# Designing a minibinder for a DUF2249 protein

The target is a DUF2249 domain-containing protein from Actinomycetes.

Target sequence: MKNLSILRRNTVMSLPISEKKGGCGCGHHNETPTLDARDLSPAIRHGAILGAIGQLQSGSSMDLIAPHNPLPLLEQVYELFGASVEITYVSEDPWTLNFAKS

Starting binder: RRVKFKFEDDDHVEEGEYEEDTILYLFIMRARSVRDGLRRRGGGFSRAIRQLRRMRRQIRRQMPDADPAKLREADRLMDEVLRLA

Folding the sequences together gives this model.
Amino acid sequence: MKNLSILRRNTVMSLPISEKKGGCGCGHHNETPTLDARDLSPAIRHGAILGAIGQLQSGSSMDLIAPHNPLPLLEQVYELFGASVEITYVSEDPWTLNFAKS
Amino acid sequence: RRVKFKFEDDDHVEEGEYEEDTILYLFIMRARSVRDGLRRRGGGFSRAIRQLRRMRRQIRRQMPDADPAKLREADRLMDEVLRLA
């Protein structure tokens, strides 16, 4: 019963009353998806994050919230993806980084 | 070429051997992020600026013969960050 439409994904879209298909851009844009790694077990944290980054479509991005500056992870991202993933620090309190797939 | 390098943030230390290119990449990427953040607003990056200063000193001491274009870019970015701070 709990698998109703997940509000965290698509609720802010404008009303369906728009009979033209001018696109969802006439309303509000979706926020960047965010993965809060502070909630992930250390045993799976790197694999889950690398998997999420690997699944990004070209032109898409995601944010990561981390408990510390995630330097070992960033080394792995650089090794695996090189220039195809751009990394930006968004904040240091909390540690928040954006990963953008080109 | 790999060097022993220490990355310090106030509550965490990462030390190990890294490729020089990786160290420069991590420095440049963080410095660009801080520069862009300072341009949009101040605050929220004081720890990053402190660590960037430490990393630049280590890079100069330990990696004087690294890729000169990347060393110049790192210095240029650090100078810009300090000017904006």
């Amino acid at each position: 019963m709990k698998n109703l439409s997940i509000l965290r994904r698509n609720t802010v879209m404008s009303l369906p009353i728009s009979e033209k298909k001018g696109g969802c851009g006439c309303g509000h844009h979706n926020e960047t998806p965010t993965l809060d790694a502070r909630d992930l077990s250390p045993a799976i944290r790197h694999g889950a994050i690398l998997g999420a980054i690997g699944q990004l479509q070209s032109g898409s991005s995601m944010d990561l919230i981390a408990p510390h500056n995630p330097l070992p992870l960033l080394e792995q991202v650089y090794e695996l993806f090189g220039a195809s993933v751009e990394i930006t620090y968004v904040s240091e309190d909390p540690w928040t980084l954006n990963f953008a797939k080109s | 070429r790999r060097v022993k390098f220490k990355f310090e943030d106030d509550d965490h230390v990462e030390e190990g051997e890294y490729e020089e290119d990786t160290i420069l990449y991590l420095f440049i990427m963080r410095a660009r992020s801080v520069r862009d953040g300072l341009r949009r607003r101040g605050g929220g990056f004081s720890r990053a600026i402190r660590q960037l200063r430490r990393m630049r000193r280590q890079i100069r001491r330990q990696m004087p013969d690294a890729d000169p274009a990347k060393l110049r870019e790192a210095d240029r970015l650090m100078d810009e960050v300090l000017r904006l701070a």

All structures and outcomes here are computational predictions about the binding interface, not measurements.

## 1. D9A

What does D9A do in the binder's first strand? Predicted binding is much weaker. Asp9 hydrogen-bonds to the target's Asn69 and rests against Trp95, whereas the alanine mutant cannot be placed reliably. A methyl group cannot make that bond, which may explain the loss.

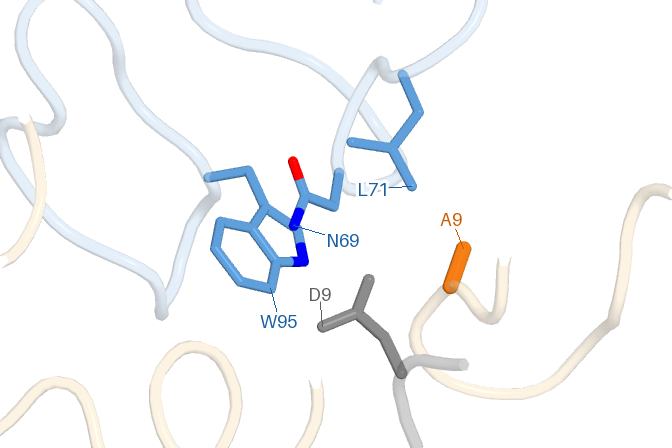
D9A near target Asn69, Leu71 and Trp95, with the old side chain gray, the new one orange and target residues blue. In every panel, a dashed line is a polar contact in that particular model; only those that persist from model to model count as bonds in the text.

## 2. R47Y

How does R47Y fare in the binder's second helix? Predicted affinity rises, and this mutant becomes the current lead. Arg47 forms a salt bridge with target Glu92 and hydrogen-bonds to its backbone, while tyrosine only grazes that residue. Binder Leu26 gains contact with target Leu71, so better seating elsewhere may outweigh the lost bonds.

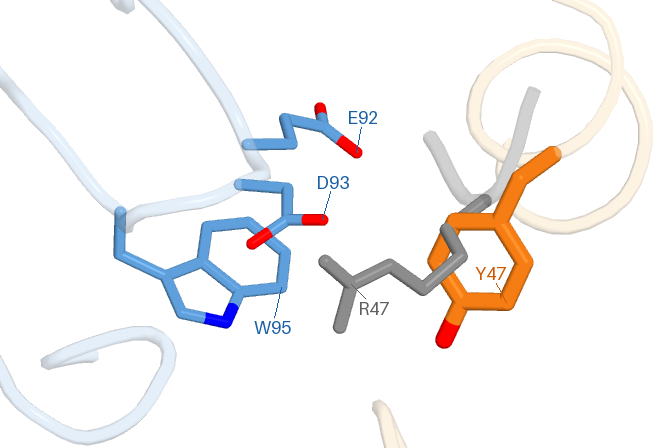
R47Y beside target Glu92, Asp93 and Trp95.

## 3. L26F and Y47E

What if L26F, in the first helix, is paired with Y47E? The mutant underperforms the current lead in silico. Phe26 keeps leucine's contacts with target Leu71 and Leu74 and adds Glu75, and binder Asp21 gains a hydrogen bond to target Tyr78. Glu47 loses tyrosine's light touch on target Glu92, perhaps through charge repulsion. Neither mutation can be blamed separately.

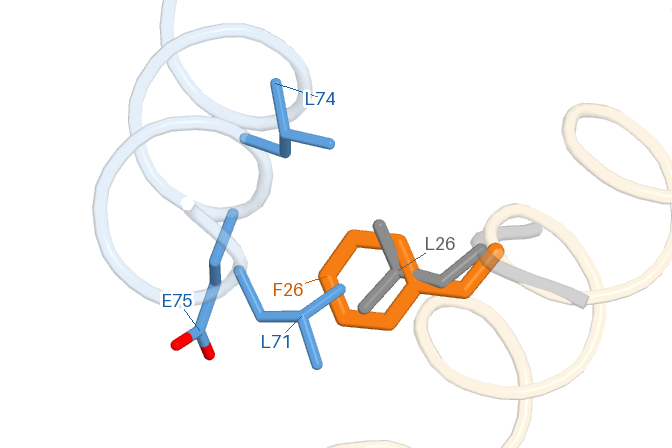
L26F beside target Leu71, Leu74 and Glu75.

## 4. D10Y

What follows from D10Y in a binder loop? Predicted affinity falls sharply. Asp10 hydrogen-bonds to target Trp95, while tyrosine merely lies against it. Binder Arg30 also loses contact with Trp95, although Asp21 gains a bond to target Tyr78. Ring contact seems a poor substitute for the aspartate's bond.

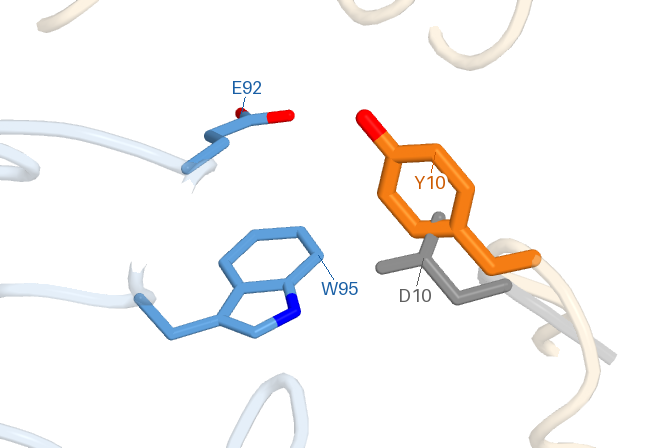
D10Y near target Glu92 and Trp95.

## 5. Y47K

How does Y47K compare with the current lead? Predicted binding is far weaker. Tyrosine's faint contact with target Glu92 gives way to a complex with no dependable arrangement. Lysine could in principle pair with glutamate, but tyrosine outranks both lysine and arginine, suggesting that a ring suits this site better than a positive charge.

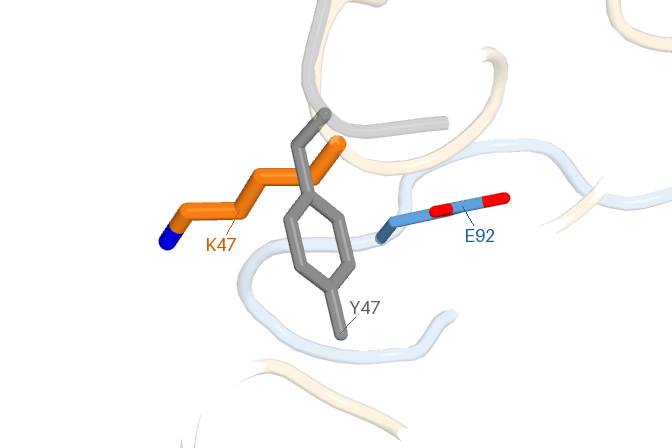
Y47K overlaid on the earlier pose, beside target Glu92.

## 6. D9R

What happens when D9R reverses a charge in the first strand? It is expected to hurt badly. Asp9 lies near the like-charged target Glu92, yet arginine gives up the Asn69 hydrogen bond and only brushes the target's His68, Asn69, Leu71 and Pro72. Binder His12, Glu14 and Leu26 lose contacts too. Together with D9A, this suggests that this pose relies on a short hydrogen-bond acceptor here.

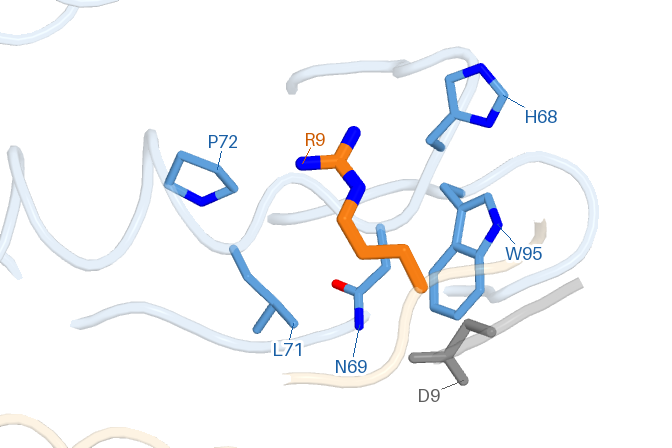
D9R near target His68, Asn69, Leu71, Pro72 and Trp95.

## 7. R30E

What is the effect of R30E in the first helix? Predicted affinity drops steeply. Arg30 lies against target Tyr89 and Trp95 and forms a salt bridge with Glu92, but the mutant has no reliable docking. Glutamate offers less nonpolar surface and probably repels Glu92.

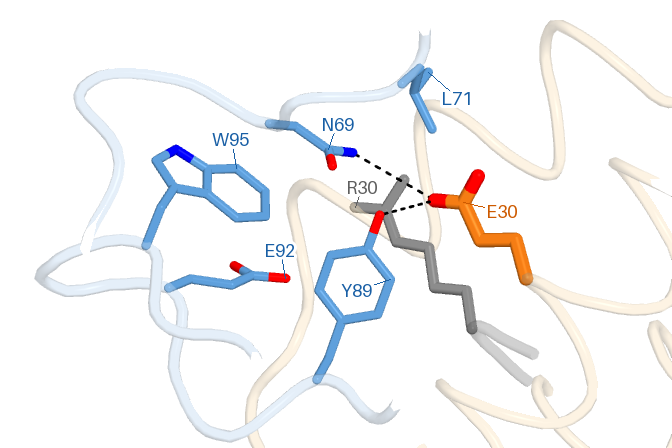
R30E near target Asn69, Leu71, Tyr89, Glu92 and Trp95.

## 8. K70A

What does K70A change in the binder's third helix? Predicted binding is weaker. Lys70 skims target Tyr78, while alanine, in a shifted pose, skims target Leu7. Such marginal contacts do not explain the decline.

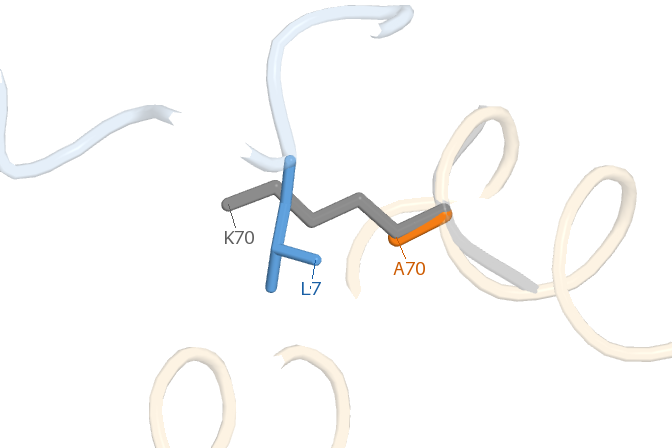
K70A near target Leu7, with the old binder overlaid on the new pose.

## 9. L26A

How does the binder respond to L26A? It underperforms by a wide margin in silico. Leu26 nestles against target Leu71 and Leu74, and with alanine the placement becomes uncertain. The shorter side chain probably leaves this hydrophobic patch unfilled.

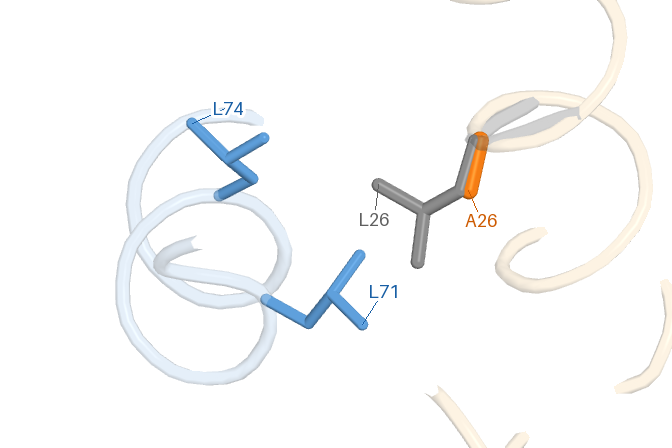
L26A overlaid on the earlier pose, beside target Leu71 and Leu74.

## 10. M29L and R41P

What comes of M29L in the first helix plus R41P in a loop? The mutant outperforms in silico and becomes the current lead, carrying both mutations forward with R47Y. Leu29 meets target Ile87 and Tyr89 just as methionine does, and neither residue at position 41 touches the target consistently. Leucine may fit more snugly, or proline may stiffen the loop, but the contacts cannot assign the credit.

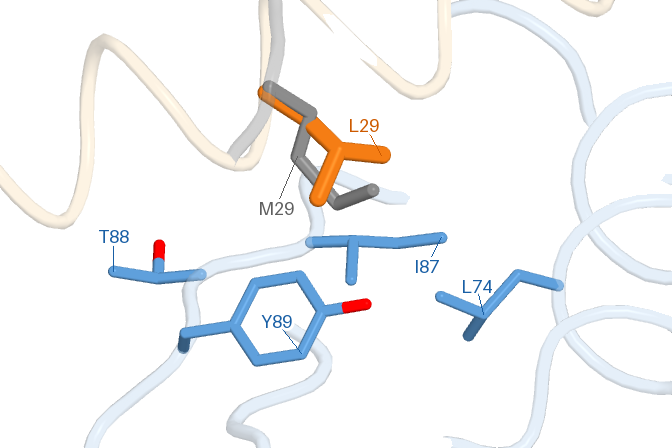
M29L near target Leu74, Ile87, Thr88 and Tyr89.

## 11. A48F

What does A48F do in the second helix? Predicted affinity falls a long way. Ala48 lightly touches target Glu92, whereas the phenylalanine mutant finds no convincing position. There may be too little room for a ring.

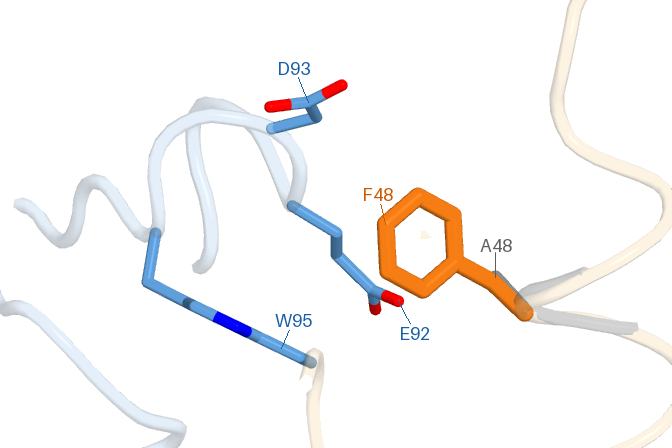
A48F overlaid on the earlier pose, near target Glu92, Asp93 and Trp95.

## 12. S33K

How does S33K play out in the first helix? It is expected to hurt greatly. Ser33 sits against target Thr88 and Tyr89 and hydrogen-bonds to the Tyr89 backbone. With lysine the binding arrangement is unresolved, plausibly because a long side chain cannot fit so close to the target's strand.

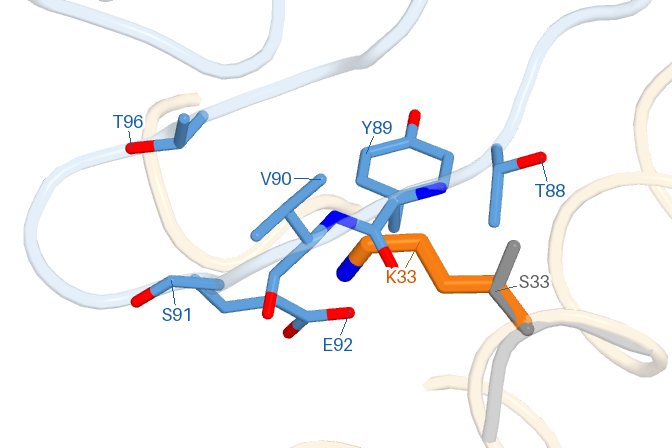
S33K overlaid on the earlier pose, along target Thr88 to Glu92.

## 13. S33N

And what of S33N at the same position? Predicted binding is again much weaker. Asparagine still touches target Tyr89 but loses serine's bond to its backbone and the contact with Thr88. Polarity alone appears insufficient: both substitutions point to a need for serine's small size and hydroxyl geometry.

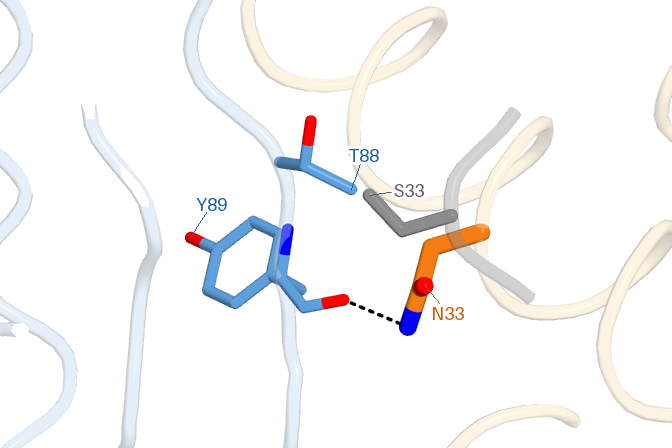
S33N beside target Thr88 and Tyr89.

## 14. R30M

What happens with R30M in the first helix? Predicted binding is stronger, making this mutant the current lead. Methionine keeps arginine's contact with target Tyr89 and gains Leu71, giving up Trp95 and the Glu92 salt bridge. The pose shifts: binder Phe7 reaches target Pro72, binder Phe45 meets target Val90 and Ser91, and binder Asp9 leaves target Asn69 and Trp95.

Set beside R30E, this suggests that nonpolar contact matters more here than the salt bridge. Asp9's importance also seems to depend on the pose.

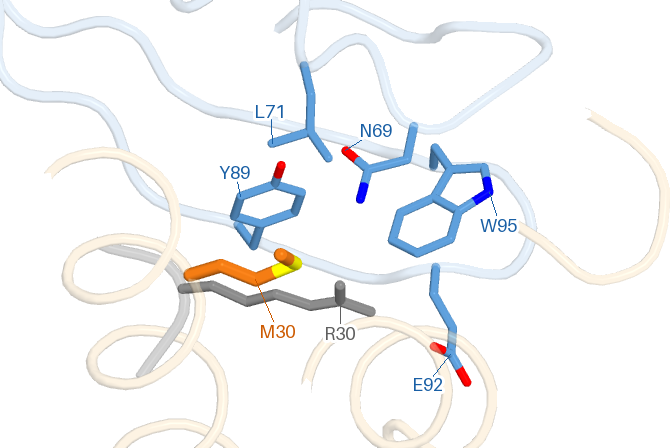
R30M near target Asn69, Leu71, Tyr89, Glu92 and Trp95.

## 15. E14S

What is the result of E14S in the second strand? Predicted affinity is essentially unchanged, and the current lead stays. Glu14 rests on target Pro72, which serine scarcely reaches, so this contact probably contributes little.

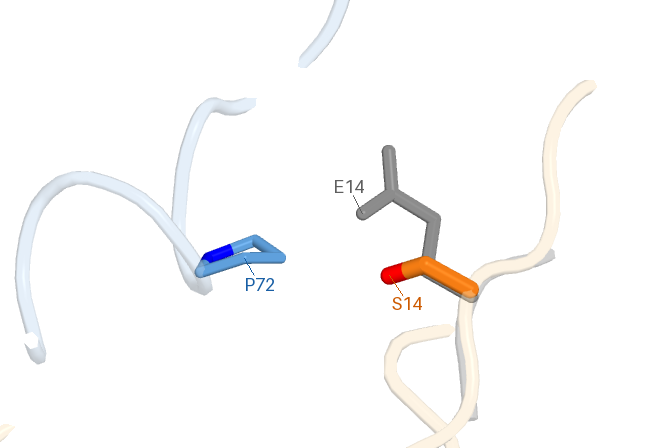
E14S beside target Pro72.

## 16. L29R and Q51K

How do L29R in the first helix and Q51K in the second fare together? The mutant heavily underperforms in silico. Arg29 trades leucine's packing against target Ile87 and Tyr89 for a salt bridge with Glu86 and a bond to the Ile87 backbone. Lys51 loses glutamine's hydrogen bond to target Asn69 and only grazes Leu71.

As the pose moves, binder Met30 parts from target Leu71 and binder Tyr47 from target Asp93. The new polar bonds apparently fail to compensate, though either mutation could be responsible.

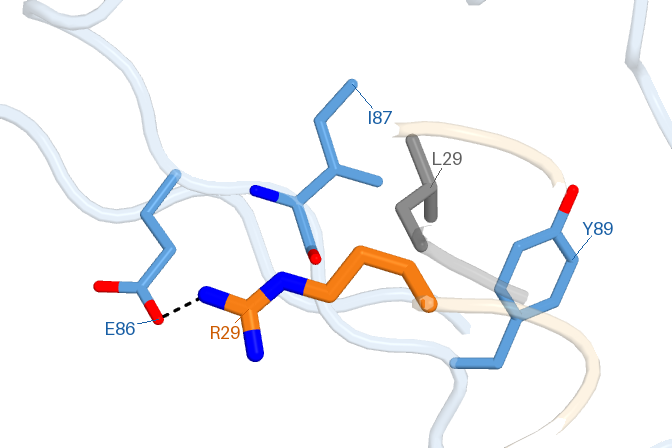
L29R near target Glu86, Ile87 and Tyr89.

## 17. L26I

What does L26I do to the current lead? Predicted affinity falls. Isoleucine retains leucine's contact with target Leu74 but not Leu71. Binder Thr22 gains target Tyr78, while binder Phe7 and Met30 lose target Pro72 and Leu71, respectively. The isomers are equal in size, so branching nearer the backbone probably spoils the fit.

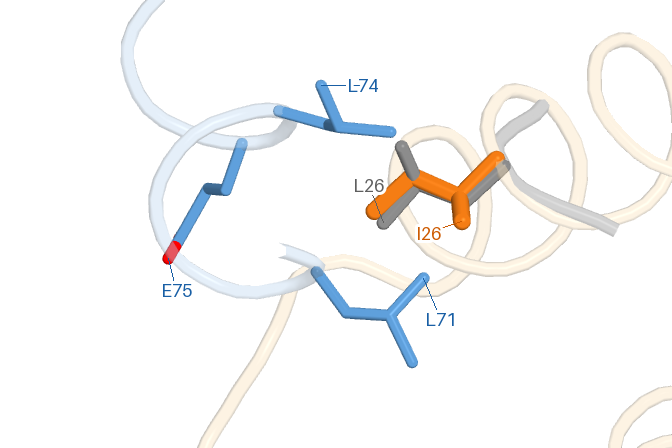
L26I beside target Leu71, Leu74 and Glu75.

## What the predictions favor

The best design is mutant 14, carrying M29L, R30M, R41P and R47Y. Its interface is confidently modelled, and its predicted binding is much stronger than the starting binder's.

Final binder: RRVKFKFEDDDHVEEGEYEEDTILYLFILMARSVRDGLRRPGGGFSYAIRQLRRMRRQIRRQMPDADPAKLREADRLMDEVLRLA

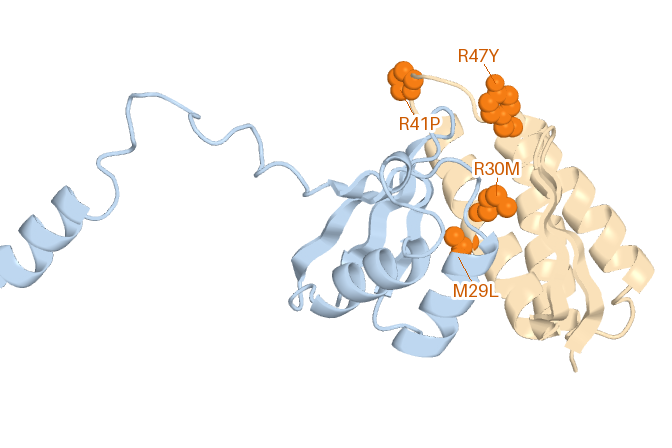
The final complex, with the target pale blue, the binder pale orange and side chains that differ from the start as orange spheres.

The predictions favor nonpolar cover for the target's Leu71, Leu74, Ile87 and Tyr89, supplied by the binder's first helix. Leucine is preferred to alanine or isoleucine at 26, and methionine to charged residues at 30. Leucine also serves at 29, though it is never tested alone. Binder Phe7 and Phe45 extend the cover to target Pro72, Val90 and Ser91.

Close to the target's backbone and its Glu92 loop, small residues are favored: serine at binder position 33, bonding to the Tyr89 backbone, and alanine at 48. Position 47 prefers tyrosine, which in the final model lies against target Glu92, Asp93 and Trp95. Glu92 is held by hydrogen bonds from the binder's backbone at 46 to 48, while binder Gln51 bonds to target Asn69. The binder's aspartates at 9 and 10 are worth keeping, although the evidence comes from the earlier pose, and position 14 tolerates serine.

The models argue against enlarging positions 33 or 48, shrinking 26, or placing an acid at 30. They also discourage pursuing salt bridges at the expense of fit, since the best design gives up those made by both Arg30 and Arg47.